# Mutating a minibinder against a Chromobacterium DUF3144 protein

The target is a DUF3144 domain-containing protein from Chromobacterium, and the sequence used here may be only one domain of it.

Target sequence: MTSPSTLAKPPPAPSQEQQRLLSQTLDACAMAFNCFALLRSTLTALQSQTPPASHQYLLADLSIQVLDDYAARFQHLYAEVQQAPLEAVSETVTTEIPGA

The starting design, a helical minibinder of 93 residues: MSEFVRRVEELRRRLEEGEASPEEVLRELERVMEEFRRAYRESELAKHYEELFREKAEEAKRAKSPREARRAVLGLLFMAKLMIILVERVEEQ

The two are predicted to dock like this:
Amino acid sequence: MTSPSTLAKPPPAPSQEQQRLLSQTLDACAMAFNCFALLRSTLTALQSQTPPASHQYLLADLSIQVLDDYAARFQHLYAEVQQAPLEAVSETVTTEIPGA
Amino acid sequence: MSEFVRRVEELRRRLEEGEASPEEVLRELERVMEEFRRAYRESELAKHYEELFREKAEEAKRAKSPREARRAVLGLLFMAKLMIILVERVEEQ
């Protein structure tokens, strides 16, 4: 008879504010993707005019590696956030399960 | 400031205010960027930016929902604005 999980309070459904925050996060990730891609393209253009053994070429190459790493991190965050509304709140208000 | 930047900003405003669909705005933005490319045909930087823009525009066309399309086109508008500003500064001294 004791419905065990309802008393333990499942994660609360995202509020309107949380939904807005999630949407703002997706917007920010998309802006970051495009910004990193733009900077990457700029560095690549500079490399095309720079000797491959030069200090400047190496620095650009290292900068590209950093950009690619951050881009991958934002891509991962974007994917996780994009799935979150399906699990947490995108259903109608008839929330049935505290534990799901 | 420049005419290209003003056109991109107007498209962003129309998309944000719901006056135009993401597909319509993307089509107009592609036209702006084609005209921009012609204005800077000799720019090596603009060539690199054109390749990137085309790749991102194709991604936006593959959006699976209106919300995803809107987000992609808003991001593309921001990127295009920066592309224009950077090329104009580099090529106009």

The site is a helical surface. Along the target, Ser23 and the acidic Asp27 lead into a largely nonpolar stretch that includes Leu26, Ala30, Met31, Ala37 and Leu38, interrupted by Asn34. The more polar Ser41, Thr42, Ser48 and Gln49 follow. The binder meets this surface with its third and fourth helices.

Every structure and binding effect described here is a computed prediction, and none is measured. Each step mutates the template, meaning the best design up to that point, and is judged against it. All mutations are in the binder.

## Step 1: Y49A+R71Q

On the binder's third helix, Tyr49 lies against target Leu38 and Ser41 and hydrogen-bonds to Thr42. On the fourth, Arg71 runs along target Leu26, Asp27 and Ala30, forming a salt bridge with Asp27. Should Y49A+R71Q be avoided?

Yes, predicted binding drops sharply. The variant cannot be placed reliably on the target. Alanine lacks the ring and hydroxyl, and glutamine lacks the charge, so either loss could be responsible. The starting design remains the template.

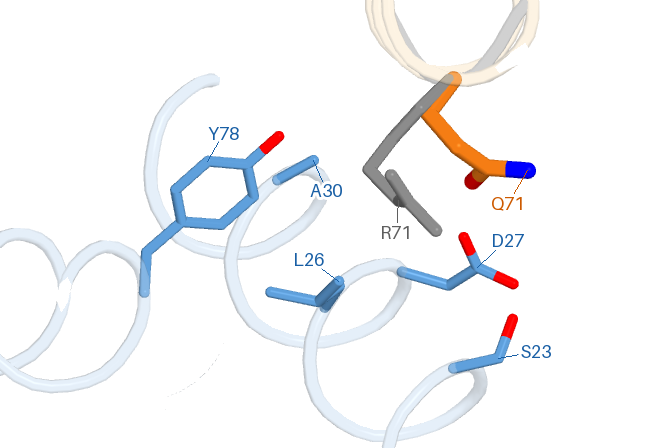
R71Q, laid onto the earlier pose beside target Ser23, Leu26, Asp27, Ala30 and Tyr78, with the old side chain gray, the new one orange and target residues blue. The close-ups each come from a single predicted structure, whose polar contacts are dashed; the text goes by what most predictions agree on, which may be fewer bonds.

## Step 2: R71M+M83R

Binder Arg71 pairs with target Asp27, while Met83, farther along the fourth helix, rests against target Leu38. Does exchanging their side chains improve predicted binding?

No, it makes it much worse, and no dependable binding mode emerges. The exchange probably mismatches both positions, offering a neutral side chain to an acid and a charged one to a leucine. The template is unchanged.

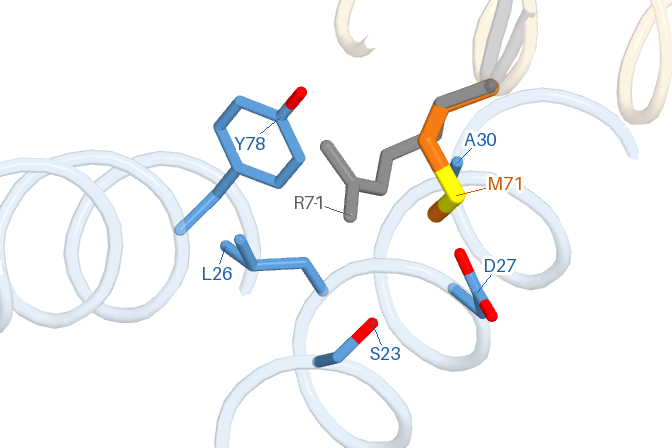
R71M, laid onto the earlier pose near target Leu26, Asp27 and Ala30.

## Step 3: K56I+F78L

Lys56, on the binder's third helix, only grazes target Phe33, Asn34 and Ala37. Phe78, on the fourth, sits against target Met31. Is the K56I+F78L variant predicted to bind worse than the template?

Yes, it is worse, and its placement is uncertain. Aromatic rings pair well with methionine, so the smaller leucine may cover Met31 less effectively, although losing the lysine could also matter. Neither mutation is kept.

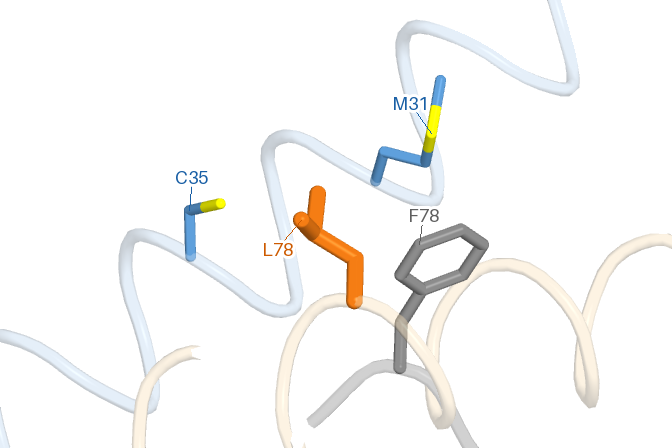
F78L, shown with target Met31 and Cys35.

## Step 4: R37A+R71K

Arg37, on the binder's second helix, has no lasting contact with the target. Arg71 supplies the salt bridge to target Asp27 and also touches Leu26 and Ala30. Should R37A+R71K be avoided?

No, it boosts predicted binding. Lys71 gives up Leu26 and Ala30 but keeps the salt bridge and adds a hydrogen bond to target Ser23. Binder Leu45 also settles against target Thr42, while Ala37 stays out of the interface. Retaining the positive charge probably makes lysine acceptable, but the gain cannot be assigned to one mutation. This variant becomes the template.

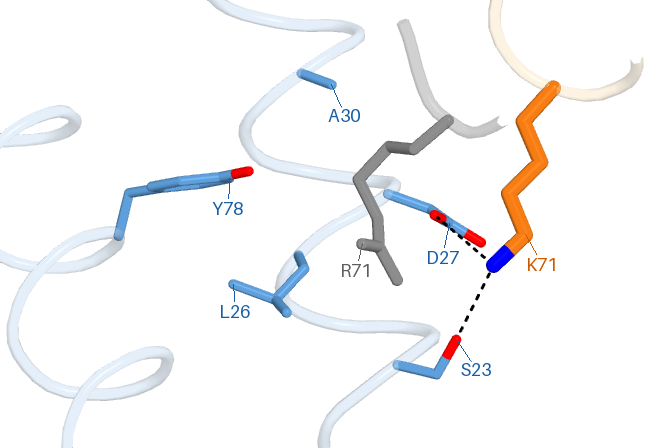
R71K, with target Ser23, Leu26, Asp27 and Ala30 nearby.

## Step 5: L76I+L82D

Both positions are on the binder's fourth helix. Leu76 makes no consistent target contact, and Leu82 leans on target Leu38. Is L76I+L82D predicted to improve binding?

Yes. Ile76 brushes target Asn34, and Asp82 still lies against Leu38. An acid is an unlikely partner for leucine, and these contacts do not explain the gain. Both mutations enter the template.

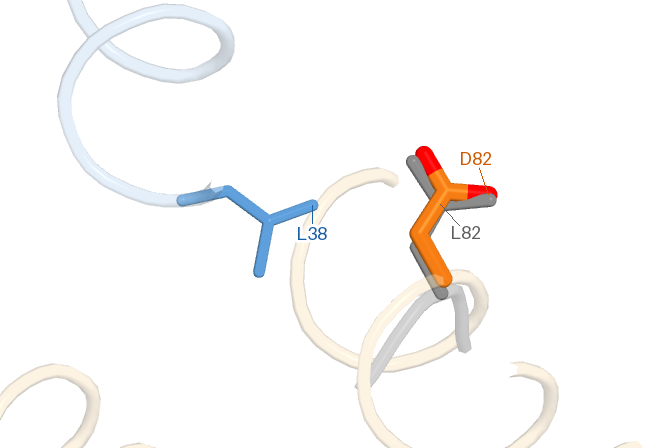
L82D beside target Leu38.

## Step 6: E44S+K56E

On the binder's third helix, Glu44 touches target Gln49, and Lys56 now hydrogen-bonds to target Asn34. Is the E44S+K56E variant worse at binding than the template?

Yes, it is predicted to be worse. Ser44 keeps the Gln49 contact and hydrogen-bonds to target Ser48, but Glu56 only skims Asn34. Lysine can donate a hydrogen bond to the amide oxygen, whereas a carboxylate cannot, which makes K56E the likelier cause. The template stands.

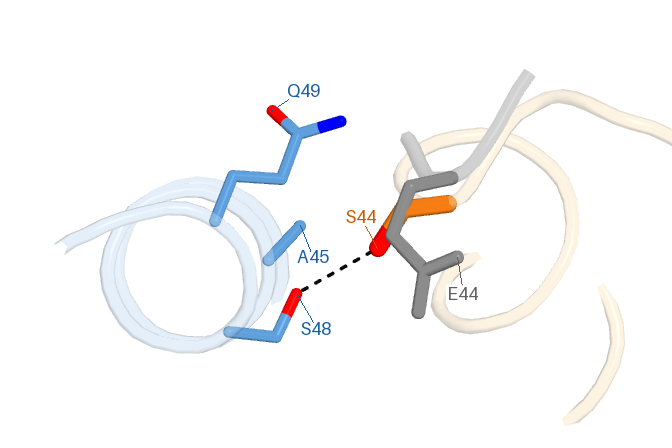
E44S among target Ala45, Ser48 and Gln49.

## Step 7: K71Y+I76Y

Binder Lys71 bonds to target Ser23 and Asp27, and Ile76 lightly touches target Asn34. Should K71Y+I76Y be avoided?

Yes, computed binding falls steeply, with no trustworthy model of the complex. Tyrosine cannot form the salt bridge, and a bulky ring at 76 may also crowd the binder's helices or the interface. Both mutations are discarded.

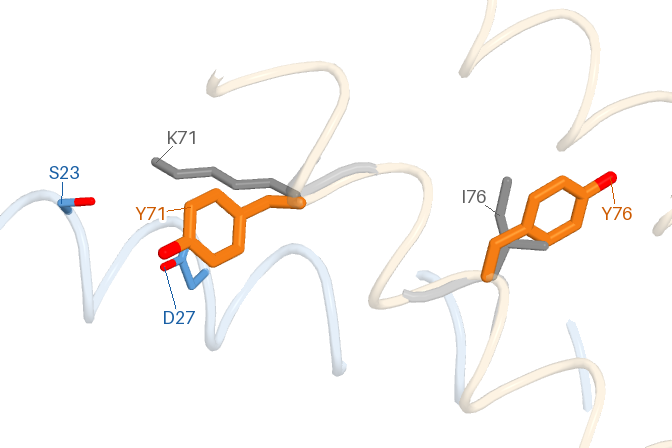
K71Y+I76Y, laid onto the earlier pose, with target Ser23 and Asp27.

## Step 8: L52K+D82N

Leu52, on the binder's third helix, covers target Ala37, while Asp82 adjoins target Leu38. Does L52K+D82N improve binding?

No, the prediction is far worse, and the binder's position is unresolved. Asparagine is close to aspartate in size, so suspicion falls mainly on lysine, which would bring a charge onto a nonpolar patch. The pair leaves that unproven, and the template stays.

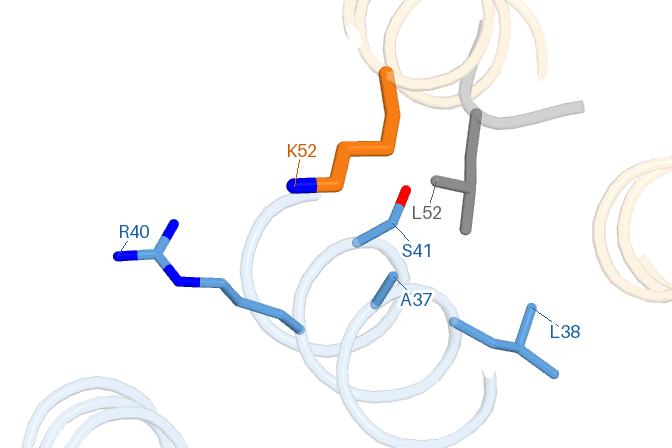
L52K, shown with target Ala37, Leu38, Arg40 and Ser41.

## Step 9: E44S+R67Y

Binder Glu44 contacts target Gln49, and Arg67, on the fourth helix, just reaches target Ser23. Is the E44S+R67Y variant expected to bind worse than the template?

No, it is about equivalent. Ser44 again touches Gln49 and hydrogen-bonds to Ser48, and Tyr67 is as marginal as the arginine was. Unless the two effects cancel, E44S is harmless, which strengthens the case against K56E in step 6. The template is retained.

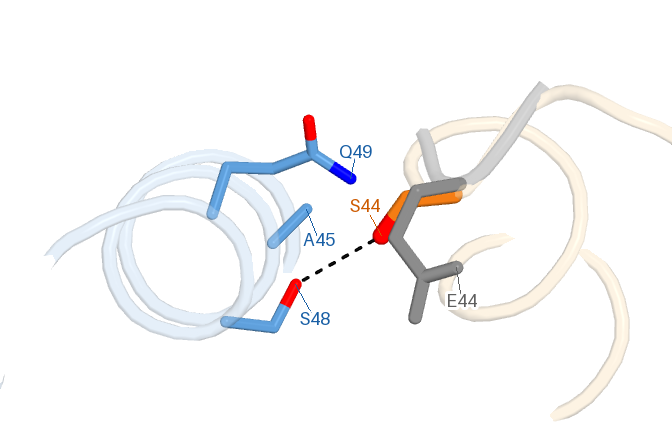
E44S near target Ala45, Ser48 and Gln49.

## Step 10: Y49F+R67K+L86I

Binder Tyr49 spans target Leu38, Ser41 and Thr42, hydrogen-bonding to the last. On the fourth helix, Arg67 grazes target Ser23 and Leu86 grazes target Leu38. Should these three conservative mutations be avoided?

Yes, modelled binding drops. Phe49 covers the same residues but has no hydroxyl to bond with Thr42. Lys67 loses touch with the target, and Ile86 remains peripheral. The missing hydrogen bond is the most plausible cause, though it is not tested alone. None of the three is kept.

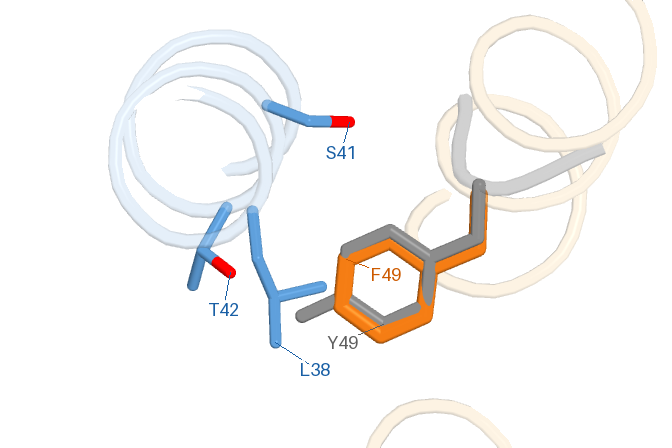
Y49F against target Leu38, Ser41 and Thr42.

## Step 11: R67I+K71R+G75A

Along the binder's fourth helix, Arg67 has slight contact with target Ser23, Lys71 bonds to Ser23 and Asp27, and Gly75 only brushes Asn34. Does R67I+K71R+G75A improve predicted binding?

Yes. Arg71 keeps both polar interactions and again lies along target Leu26 and Ala30. Ala75 nestles against target Ala30 and Met31 and makes a backbone hydrogen bond with Asn34, while Ile67 has no regular contact. Elsewhere, binder Lys56 closes onto Asn34 and Phe78 onto Met31.

Alanine's methyl group probably fills a small gap, and alanine also favors a helix more than glycine does. Its share of the gain cannot be separated from the others, and all three mutations join the template.

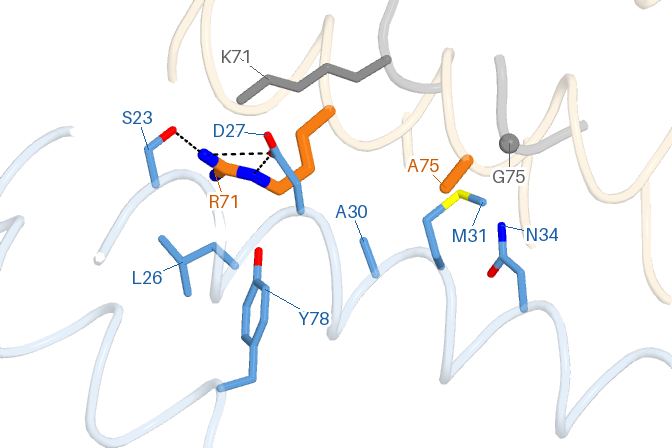
K71R+G75A, with target Ser23, Leu26, Asp27, Ala30, Met31 and Asn34.

## Step 12: E44M+R71N

Binder Glu44 now only skims target Ser48 and Gln49, while Arg71 engages Ser23, Leu26, Asp27 and Ala30. Is the E44M+R71N variant worse at binding than the template?

Yes, it is predicted to be much worse. Met44 rests on Gln49, but Asn71 manages only a hydrogen bond to Asp27, and binder Ala75 loses Ala30 and Met31. The short, neutral asparagine seems unable to hold this part of the helix in place. The template is unchanged.

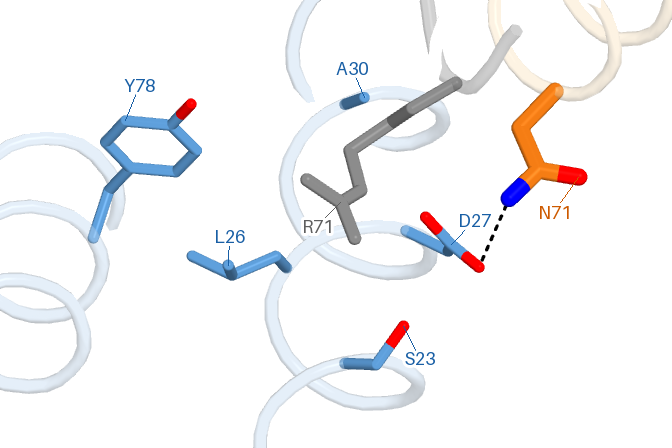
R71N near target Ser23, Leu26, Asp27 and Ala30.

## Step 13: K56F+A75P+I76V

Binder Lys56 touches and hydrogen-bonds to target Asn34. Ala75 fits against Ala30 and Met31, with a backbone bond to Asn34, which Ile76 grazes. Should K56F+A75P+I76V be avoided?

Yes, predicted binding suffers badly. Phe56 spreads over target Phe33, Asn34 and Ala37 but forms no hydrogen bond. Pro75 keeps Met31 and the backbone bond but loses Ala30, and Val76 still grazes Asn34. Binder Arg71 also lies less closely along Asp27 and Ala30. Proline may distort the helix, compounding the loss of the lysine's bond. The mutations are dropped.

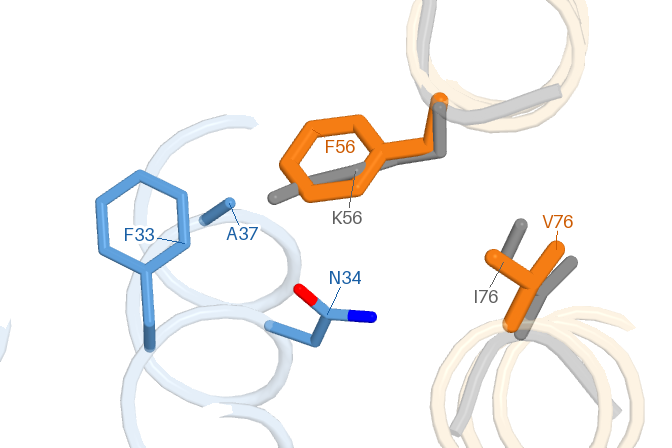
K56F+I76V, with target Phe33, Asn34 and Ala37.

## Step 14: E42G+E50D

Binder Glu42 sits in a loop and Glu50 on the third helix, and neither has sustained contact with the target. Does E42G+E50D improve binding?

No, it is roughly neutral in the prediction. Both new residues stay clear of the target, which probably explains the indifference. Binder Glu44 picks up a hydrogen bond to target Ser48 without evident benefit. The template stays.

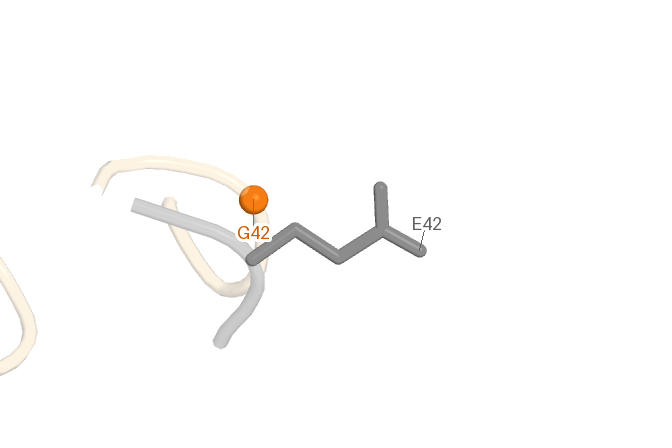
E42G, with no target residue close enough to be drawn.

## Step 15: L45Y+R71L+M79F

Binder Leu45, on the third helix, touches target Thr42. On the fourth, Arg71 holds Asp27 and its neighbors, and Met79 lies against Asn34. Is the L45Y+R71L+M79F variant predicted to bind worse than the template?

Yes, far worse, and it finds no convincing position on the target. Leucine cannot replace the salt bridge, and the two added rings may be too bulky. None is carried forward.

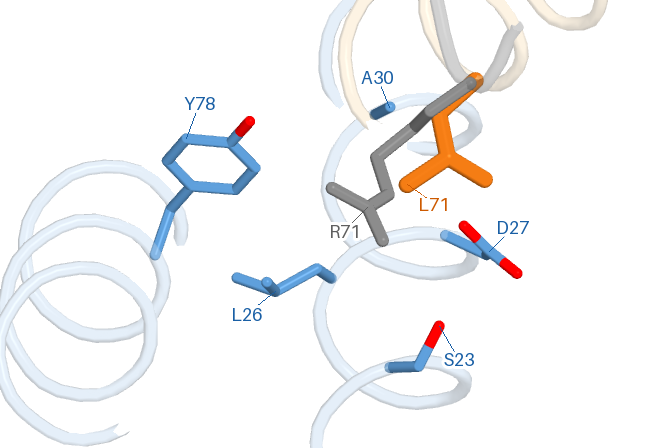
R71L, laid onto the earlier pose near target Ser23, Leu26, Asp27 and Ala30.

## Step 16: E44L+K56R+R71A

Binder Glu44 brushes target Ser48 and Gln49, Lys56 bonds to Asn34, and Arg71 reaches across Ser23, Leu26, Asp27 and Ala30. Should E44L+K56R+R71A be avoided?

Yes, predicted binding drops. Leu44 touches Gln49, and Arg56 keeps the Asn34 hydrogen bond while contacting target Phe33. Ala71 retains only Leu26, and binder Ala75 loses its backbone bond to Asn34. The missing salt bridge is again the likely cause, although the contacts do not explain why this loss is milder than in step 12. The template stands.

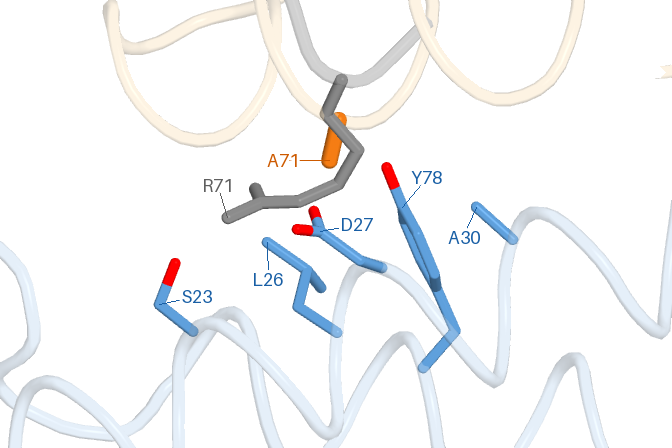
R71A, with target Ser23, Leu26, Asp27 and Ala30.

## What the predictions favor

The best design overall comes from step 11. It carries R37A+R67I+G75A+L76I+L82D, with position 71 back to arginine. It is predicted to bind far better than the starting design, and its interface is modelled with confidence.

Final sequence: MSEFVRRVEELRRRLEEGEASPEEVLRELERVMEEFARAYRESELAKHYEELFREKAEEAKRAKSPIEARRAVLAILFMAKDMIILVERVEEQ

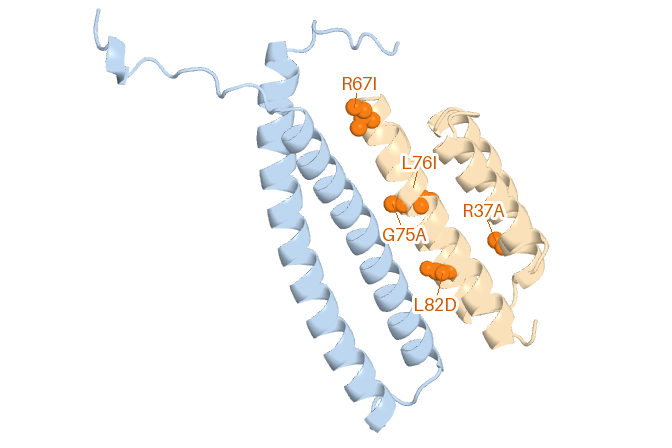
The whole final complex, with the target pale blue, the binder pale orange and side chains that differ from the start as orange spheres.

Because mutations always come in groups, preferences at single positions are inferences. The clearest is for a long, positive side chain at binder position 71, reaching target Asp27 and Ser23. Lysine serves, and arginine also covers Leu26 and Ala30. Every variant with a neutral residue there has weaker predicted binding.

In the middle of the site, the predictions favor a small alanine at binder position 75 against target Ala30 and Met31, and a hydrogen-bond donor such as Lys56 for Asn34. Binder Phe78, Leu52 and Met83 provide nonpolar cover for target Met31, Ala37 and Leu38, respectively. Binder Tyr49 appears to need both its ring and its hydroxyl to engage Leu38, Ser41 and Thr42. Binder Leu45, His48, Glu68 and Met79 complete the interface, though their preferences are little explored or untested.

Binder positions 42, 44, 50 and 67 look more tolerant. The changes to avoid, on these predictions, are removing the charge at 71, placing a charge at 52 or 83, losing the hydrogen bonds at 49 or 56, and putting proline at 75.